The target is a HigA2-like helix-turn-helix domain-containing protein from Nocardia, possibly just one domain of it.

Target sequence: MSALDLKVRLQFATAIWDRISELELSGVEAAARLGCGSTEITRIKQQKVEGFSVSKLCEWAEKLRLDVDVVFTGPSTDAHAERRHA

Starting antibody Fv, numbered sequentially along each chain: VH: QVQLVQSGAEVKKPGSSVKVSCKASGGTYSNLRISWVRQAPGQGLEWMGGILIEFGMTNYAQKFQGRVTITADESTSTAYMELSSLRSEDTAVYYCARLLRPGRDDDDFDPFLLDIWGQGTTVTVSS VL: QSALTQPASVSASPGQSITISCTGTSSDFGRRGYVSWYQQHPGKAPKLLIFDVSKRPSGVSHRFSGSKSGNTASLTISGLQAEDEADYYCASGGGNRRWVFGTGTKVTVL

The predicted pose of the binder on its target:
């Protein structure tokens, strides 16, 4: 799993848990809303994301009515690393 | 011991913007959440918004939506709060505070508290 | 409601106990009823005294205690000391949703 893939999954899991907390859903209520088990809700809370595809996380974000925009901030801030390797 | 150190006092004209910094130091930071709270002279505390520094994820109080922008620099563990279109009513002390969310292992709830506060930044808006 | 209601001021003599109320709606406290309390001396930043209704962080005196019944939270200061003269704020806010601070209570030690 790439570092970017992991970062994206962690970001989604964090946003999903924050939204569950905002809506004041219990673990059981959140599981029902997302169409998943309470084990998955616990893993989201604990940022244990290795078992979740980005596609599944997007589906869950949508079910929680999260507004998600993807923004590219331009070339990597490691631009000097591309010209110079340490 | 974690400390939050804020930028110095500011004097601004109405219609301008102010950007206050809040640097966390003295510890290792995972999932660091910073809230911004202001206090006008002789008044109570008013929450403005917050940020999770690691991912730049923000939330804002409805009153400040559209005027406040909260950003972060993860590499320096610094949060920033920028308030635009300043009015005299924005004269206040602006605090940053760490939102501690104990118990990622707590299955029942996610309690929160503001356990560490910066020293405050006085912003004066006058013509 | 944009603020939890607290009495504007409370005073007592050294050694006495005082109780500060903090009243809101069920919406203000949310389903979980989280409450925290903050002490602020003049010219200083607030300091956390109580979280999760009744829990004291390390280093906070046992003289401070918290409770909640229905939509009213309470902070009790027993054995009042001169250093307790300060402003006190309750707060509630479930998760990252919003924060509602109380109106603040000035405690005067006579």
């Amino acid at each position: 799993m790439s570092a970017l893939d992991l970062k994206v999954r962690l970001q989604f899991a964090t946003a999903i848990w924050d939204r569950i907390s905002e809506l004041e859903l219990s673990g059981v209520e959140a599981a029902a809303r997302l169409g998943c088990g309470s084990t998955e809700i616990t893993r989201i809370k604990q940022q244990k994301v290795e078992g979740f595809s980005v596609s599944k996380l997007c589906e869950w974000a949508e079910k929680l009515r999260l507004d998600v925009d993807v923004v590219f901030t331009g070339p990597s801030t490691d631009a000097h690393a591309e010209r110079r390797h340490a | 011991q974690v400390q939050l150190v804020q930028s110095g006092a500011e004097v601004k004209k109405p219609g301008s913007s102010v950007k206050v910094s809040c640097k966390a130091s003295g510890g290792t930071y995972s999932n660091l959440r910073i809230s911004w709270v202001r206090q006008a002279p002789g008044q109570g505390l008013e929450w403005m918004g917050g940020i999770l520094i690691e991912f730049g994820m923000t939330n804002y109080a409805q009153k400040f939506q559209g005027r406040v922008t909260i950003t972060a620099d993860e590499s320096t563990s610094t949060a920033y709060m920028e308030l635009s279109s300043l009015r005299s009513e924005d004269t206040a002390v602006y605090y940053c505070a760490r939102l501690l969310r104990p118990g990622r292992d707590d299955d029942d709830f996610d309690p929160f508290l503001l356990d560490i506060w910066g020293q405050g930044t006085t912003v004066t808006v006058s013509s | 409601q944009s603020a939890l209601t607290q009495p504007a001021s409370v005073s007592a003599s050294p050694g006495q106990s005082i109780t500060i109320s903090c009243t809101g709606t069920s919406s203000d406290f949310g389903r979980r009823g989280y409450v925290s309390w903050y002490q602020q001396h003049p010219g200083k930043a607030p300091k956390l005294l109580i979280f999760d209704v009744s829990k004291r962080p390390s280093g906070v005196s046992h003289r401070f205690s918290g409770s909640k019944s229905g939509n009213t939270a309470s902070l009790t200061i027993s054995g009042l000391q001169a250093e307790d003269e300060a402003d006190y704020y309750c707060a509630s806010g479930g998760g990252n949703r919003r924060w509602v601070f109380g109106t603040g209570t000035k405690v005067t030690v006579l």

The structures and binding outcomes that follow all come from prediction, and none has been measured.

What happens if we make VH Asn31Ile/Asp110Tyr? The mutant is far less likely to bind, by the model. VH Asn31 in CDR-H1 only grazes the target's Gln47, and VH Asp110 in CDR-H3 only grazes its Trp17. Both give way to larger, greasier side chains, and the antibody can no longer be placed reliably. Such faint contacts do not explain so large a loss. The starting design remains the baseline.

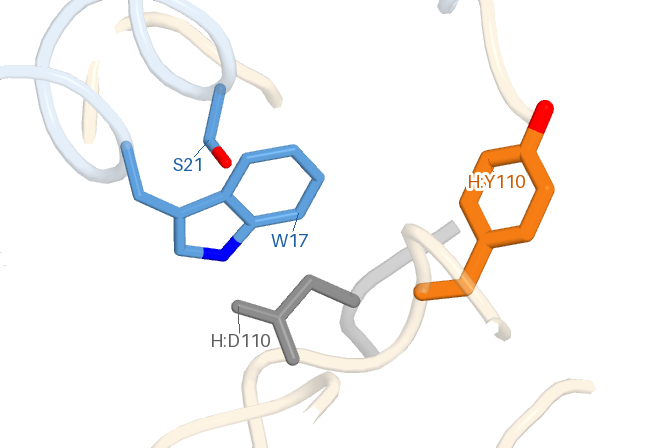
VH Asp110Tyr beside target Trp17 and Ser21, with the old side chain in gray, the new one in orange and the target's residues in blue. Here and below, any dashes link polar atoms that lie close in one sampled model; a bond that most other predictions lack is treated as absent in the text.

How about VH Asn31Val/Phe55Tyr? The predicted effect is strongly negative, and no dependable pose emerges. In the baseline, VH Phe55 of CDR-H2 rests against the target's helical residues Leu10, Gln11 and Thr14. Tyrosine adds a hydroxyl, which can be costly to bury without a partner. But VH Asn31, near target Gln47, again turns hydrophobic, so either mutation could be responsible.

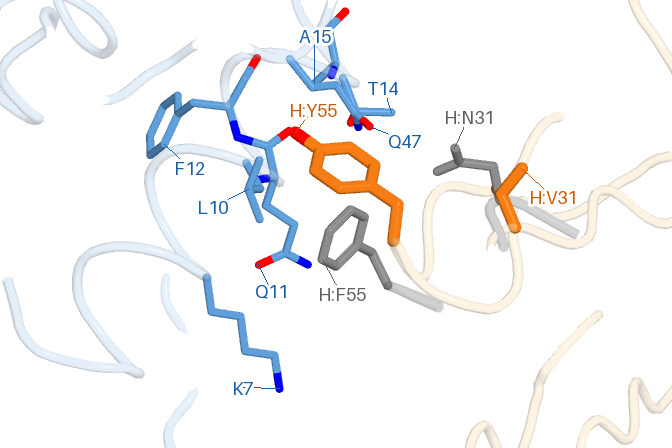
VH Phe55Tyr/Asn31Val laid onto the baseline pose, with target residues including Leu10, Gln11, Thr14 and Gln47.

What does VH Asp107Asn/VL Asn96Glu do? It is expected to enhance affinity. VH residue 107, in CDR-H3, loses its charge and still just brushes the target's Lys45. VL residue 96, in CDR-L3, trades a hydrogen bond to target Asp18 for a light touch on target Glu22, hardly an inviting neighbor for an acid. Elsewhere, VH Phe109 now settles against target Glu24. The benefit may therefore come from how the loops sit, though we cannot assign it to either mutation. This mutant becomes the baseline.

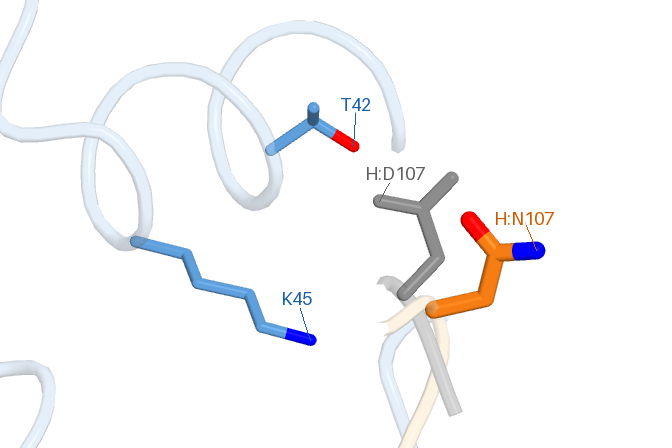
VH Asp107Asn with target Thr42 and Lys45.

From there, where does VH Arg104Tyr/VL Glu96Asp take us? To a design that is inferior by the score. VH Arg104 in CDR-H3 lies at the edge of the target's Lys45, and tyrosine finds no lasting contact in its place. The shorter acid at VL 96 skims target Glu22 much as before. These small differences leave the decline unexplained, and the baseline stands.

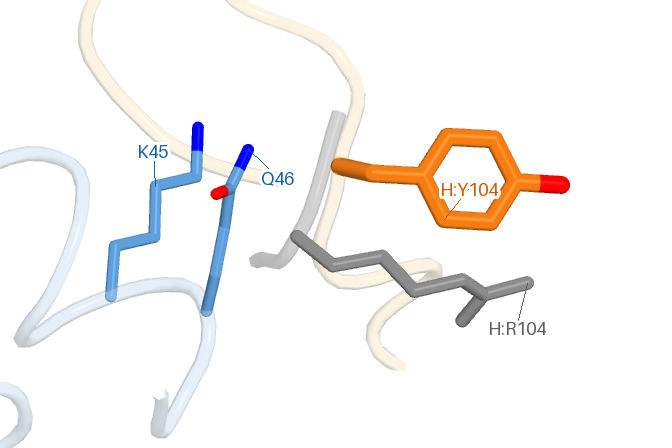
VH Arg104Tyr with target Lys45 and Gln46.

What if we introduce VH Asp106Tyr/VL Arg31Tyr? This is predicted to destabilize the complex severely, leaving its arrangement uncertain. VH Asp106 in CDR-H3 makes a backbone hydrogen bond to the target's Lys45. VL Arg31 in CDR-L1 lies against the target's loop residue Glu24, hydrogen-bonds with it through the backbone of each, and forms a salt bridge to target Glu29. Tyrosine has no positive charge to offer that acidic patch, a plausible cost, although the CDR-H3 mutation may matter as much.

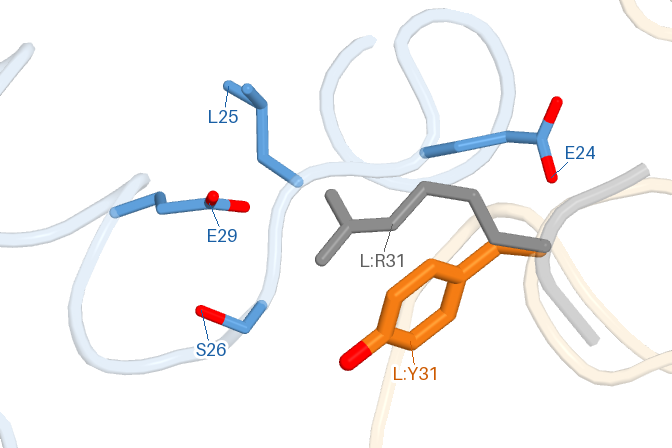
VL Arg31Tyr laid onto the baseline pose, with target Glu24, Leu25, Ser26 and Glu29.

And with VL Arg31 left alone, how does VH Asp106Tyr/Asp110Met fare? A large drop in affinity is predicted, with no trustworthy placement. Both aspartates sit by the target's Lys45, VH Asp106 bonding through backbone and VH Asp110 touching lightly. Replacing them strips negative charge from around a lysine and adds bulk to the loop. Tyrosine at VH 106 is now suspect, but it has not been tested alone.

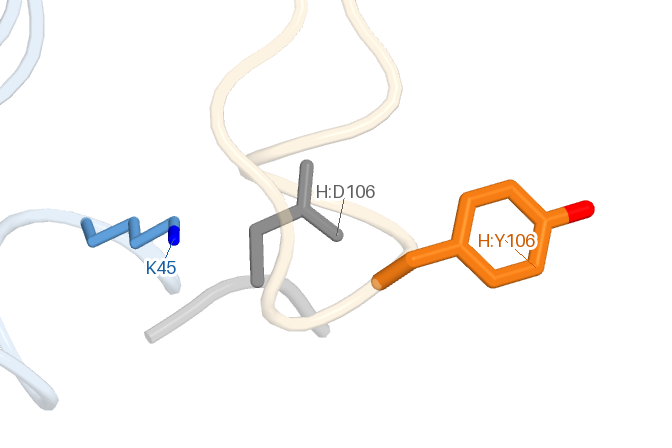
VH Asp106Tyr laid onto the baseline pose, with target Lys45.

What should we expect from VH Arg104Leu/VL Glu96Leu? By the model, binding becomes much less likely. The original residues have only glancing contacts, VH Arg104 with target Lys45 and VL Glu96 with target Glu22, yet the mutant has no convincing pose. Leucine is a poor chemical match for charged neighbors, and perhaps these positions need to stay polar. The contacts alone cannot tell us.

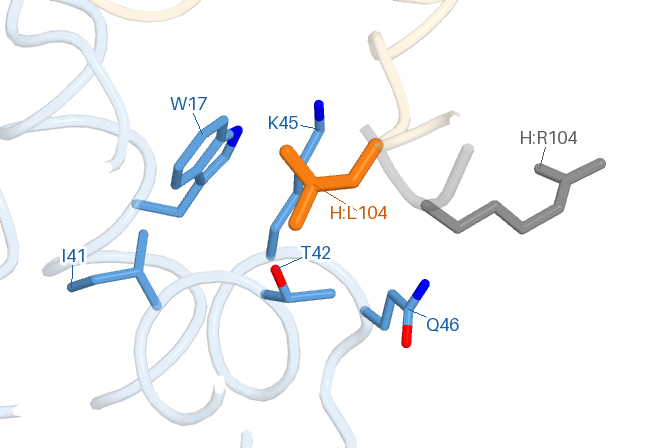
VH Arg104Leu laid onto the baseline pose, with target Trp17, Ile41, Thr42, Lys45 and Gln46.

How does the complex respond to VH Asn31His/VL Gly30Ala? The predicted effect is heavily negative, and the model cannot settle on a pose. In the current baseline, VH Asn31 hydrogen-bonds to the target's Gln47. Histidine is polar too, but its ring presents donors and acceptors in a different geometry. VL Gly30 grazes target Glu24 right next to VL Arg31, so even an added methyl group might disturb that part of CDR-L1.

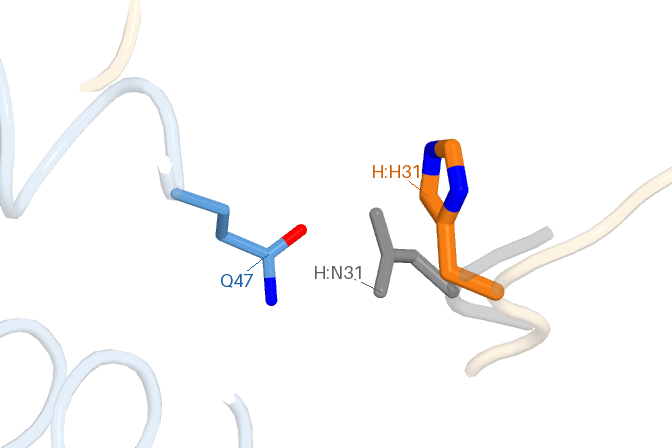
VH Asn31His laid onto the baseline pose, with target Gln47.

Now consider VH Phe55Leu/Arg101Leu: which way does it go? It is expected to reduce affinity. VH Arg101 in CDR-H3 makes a salt bridge to the target's Asp18 and a hydrogen bond to its Ser21, whereas leucine merely leans on Asp18. At VH 55, leucine covers target Gln11, Thr14 and Ala15 but leaves Leu10.

The whole pose moves. VH Leu52 meets target Asp18, VH Arg104 meets target Gln47, and VL Arg32 gains a backbone hydrogen bond to target Glu24, while VH Met57 loses its hold on target Thr14. The new contacts apparently fail to repay the lost ones, so we keep the baseline.

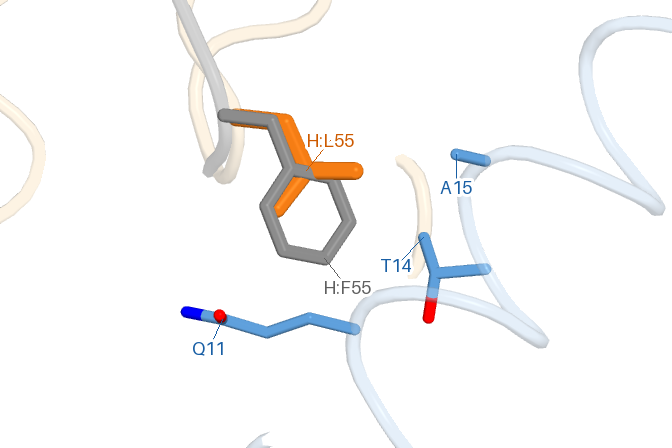
VH Phe55Leu with target Gln11, Thr14 and Ala15, the baseline binder laid onto the new pose.

What comes of VH Asp108Tyr/VL Glu96Lys? The mutant is far inferior by the score. VH Asp108 in CDR-H3 lightly contacts the target's Trp17, Ser26, Gly27 and Lys45. Lysine at VL 96 might seem a natural partner for target Glu22, but neither new residue stays in touch with the target. The antibody shifts, VH Arg101 loses its hydrogen bond to target Ser21, and VH Phe109 leaves target Glu24. One reading is that tyrosine cannot fit where the small aspartate does, though the charge reversal may also contribute.

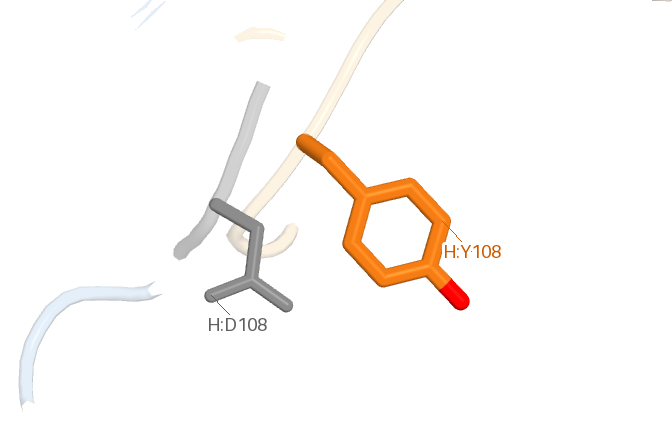
VH Asp108Tyr, with the baseline binder laid onto the new pose and no target residue near enough to draw.

What about VH Arg101Gln/VL Gly95Glu? The complex is predicted to be greatly destabilized, and its pose is unresolved. Glutamine can donate hydrogen bonds, as VH Arg101 does to target Ser21, but cannot replace the salt bridge to target Asp18. VL Gly95 in CDR-L3 makes a backbone hydrogen bond to target Glu24, so glutamate there would put acid beside acid. Both mutations probably worsen the charge match.

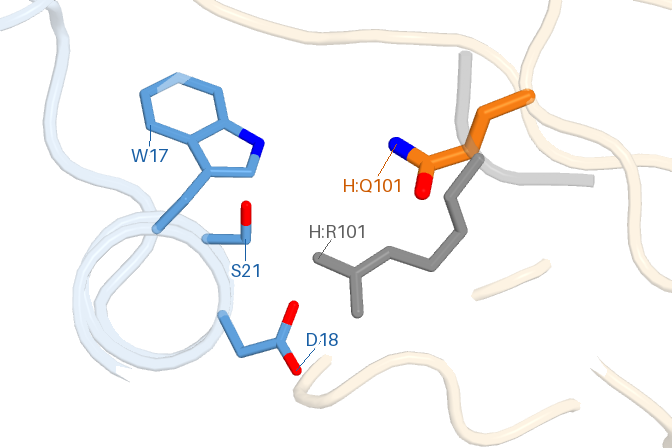
VH Arg101Gln with target Trp17, Asp18 and Ser21.

Where does VH Phe112Tyr/VL Gly93Ala leave us? With a design that is more likely to bind, by the model. Neither VH Phe112 in CDR-H3 nor VL Gly93 in CDR-L3 has a consistent target contact. The new tyrosine just reaches target Ser21, while the alanine stays clear. VL Glu96 also ends up near target Asp18, an unfavorable meeting of like charges. The contacts thus offer little explanation, and the mutations may instead help the loops hold their shape. Both are carried into the new baseline.

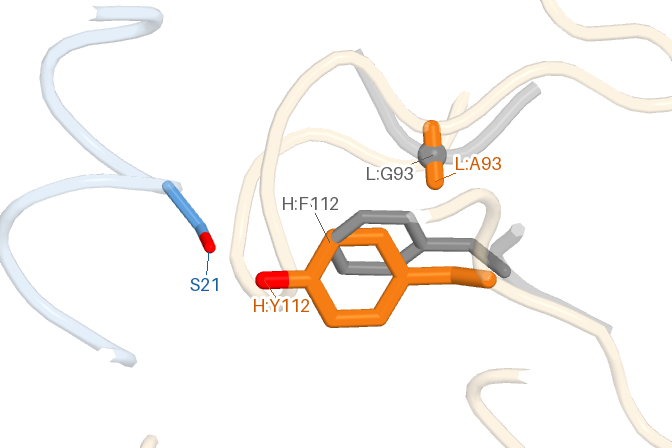
VH Phe112Tyr/VL Gly93Ala with target Ser21.

On that background, what is the effect of VH Arg33Gly/Asp108Val? Expected affinity falls sharply, and no reliable complex is found. VH Arg33 in CDR-H1 forms a salt bridge with the target's Asp18, which glycine cannot make. VH Asp108 now nestles against target Ser26, hydrogen-bonds to the backbone of target Gly27, and makes a backbone hydrogen bond to target Lys45. Valine's side chain cannot accept a hydrogen bond, so the mutant probably loses polar anchors at both positions.

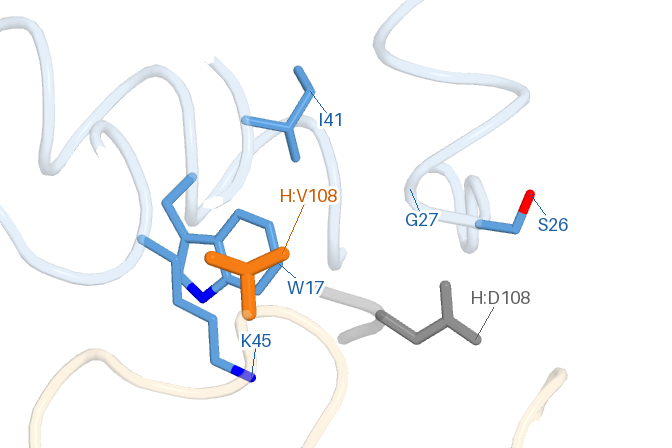
VH Asp108Val laid onto the baseline pose, with target Trp17, Ser26, Gly27, Ile41 and Lys45.

How would VH Leu52Ser/VL Gly94Asp perform? It is much inferior by the score, and its placement is doubtful. VH Leu52 in CDR-H2 has only a marginal contact with target Thr14, though it may help support its own loop. VL Gly94 in CDR-L3 passes close to target Ser21 and Glu24, where an aspartate could bring both crowding and repulsion.

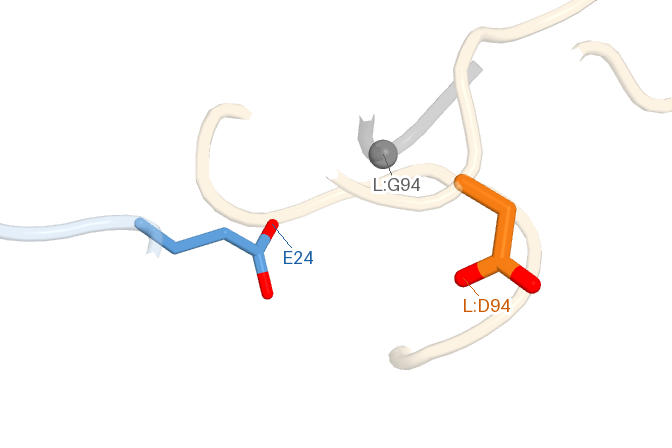
VL Gly94Asp laid onto the baseline pose, with target Glu24.

And what do we get from VH Asp106Glu/VL Gly30Ile? A strongly negative predicted effect, again without a credible pose. Glutamate keeps the charge of VH Asp106, which bonds through backbone to target Lys45, but is longer. Isoleucine puts a branched side chain where VL Gly30 skirts target Glu24. Every substitution tried at these positions adds size and accompanies a large predicted loss. Space may be tight, though each comes paired with another mutation.

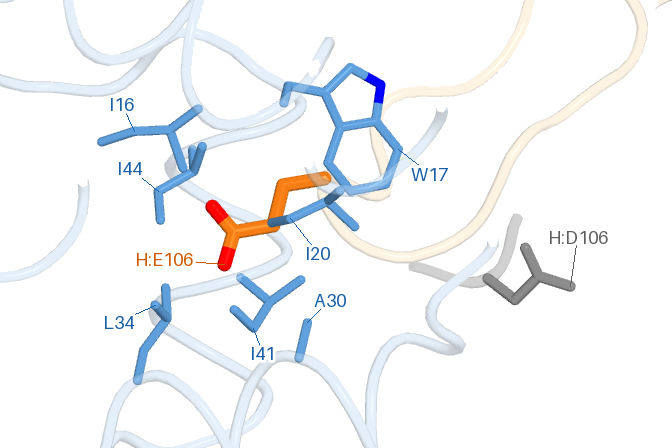
VH Asp106Glu laid onto the baseline pose, with target residues including Trp17, Ile20, Ile41 and Ile44.

The best design overall carries VH Asp107Asn/Phe112Tyr and VL Gly93Ala/Asn96Glu. It is far superior to the start by the score, and its predicted interface is of moderate confidence.

Final sequence: VH: QVQLVQSGAEVKKPGSSVKVSCKASGGTYSNLRISWVRQAPGQGLEWMGGILIEFGMTNYAQKFQGRVTITADESTSTAYMELSSLRSEDTAVYYCARLLRPGRDDNDFDPYLLDIWGQGTTVTVSS VL: QSALTQPASVSASPGQSITISCTGTSSDFGRRGYVSWYQQHPGKAPKLLIFDVSKRPSGVSHRFSGSKSGNTASLTISGLQAEDEADYYCASAGGERRWVFGTGTKVTVL

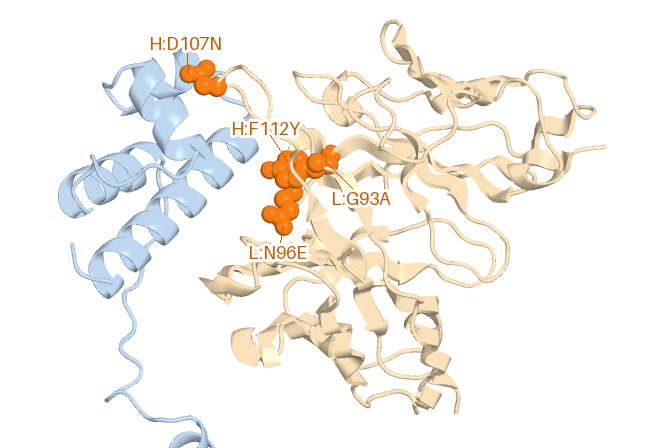
The whole final complex, with the target in pale blue, the binder in pale orange and the side chains that differ from the start as orange spheres.

So what does this target want from a binder? The predictions favor arginines facing its acids: VH Arg33 and Arg101 at target Asp18, VL Arg31 at target Glu24 and Glu29, VL Arg97 at target Glu22, and VL Arg98 at target Glu24. Around target Lys45 they favor aspartates, with VH Asp106 and Asp108 making backbone hydrogen bonds and VH Asp110 a salt bridge. Small amides suit the polar sites nearby. VH Asn31 bonds to target Gln47, while VH Asn107 bonds to the backbone of target Ser38 and rests against Ile41 and Thr42.

Hydrophobic side chains are favored in particular places: VH Phe55 against target Lys7, Leu10 and Gln11, VH Met57 against target Thr14 and Ala15, and VH Phe109 against target Ser21, Glu24 and Leu25. The predictions disfavor mutants that remove the arginines at target Asp18, put bulky or greasy residues in place of the CDR-H3 aspartates, or add side chains to VL Gly30, Gly94 or Gly95. Since all mutations come in pairs, these preferences are inferences, but the modelled gains come from modest substitutions that leave the salt bridges intact.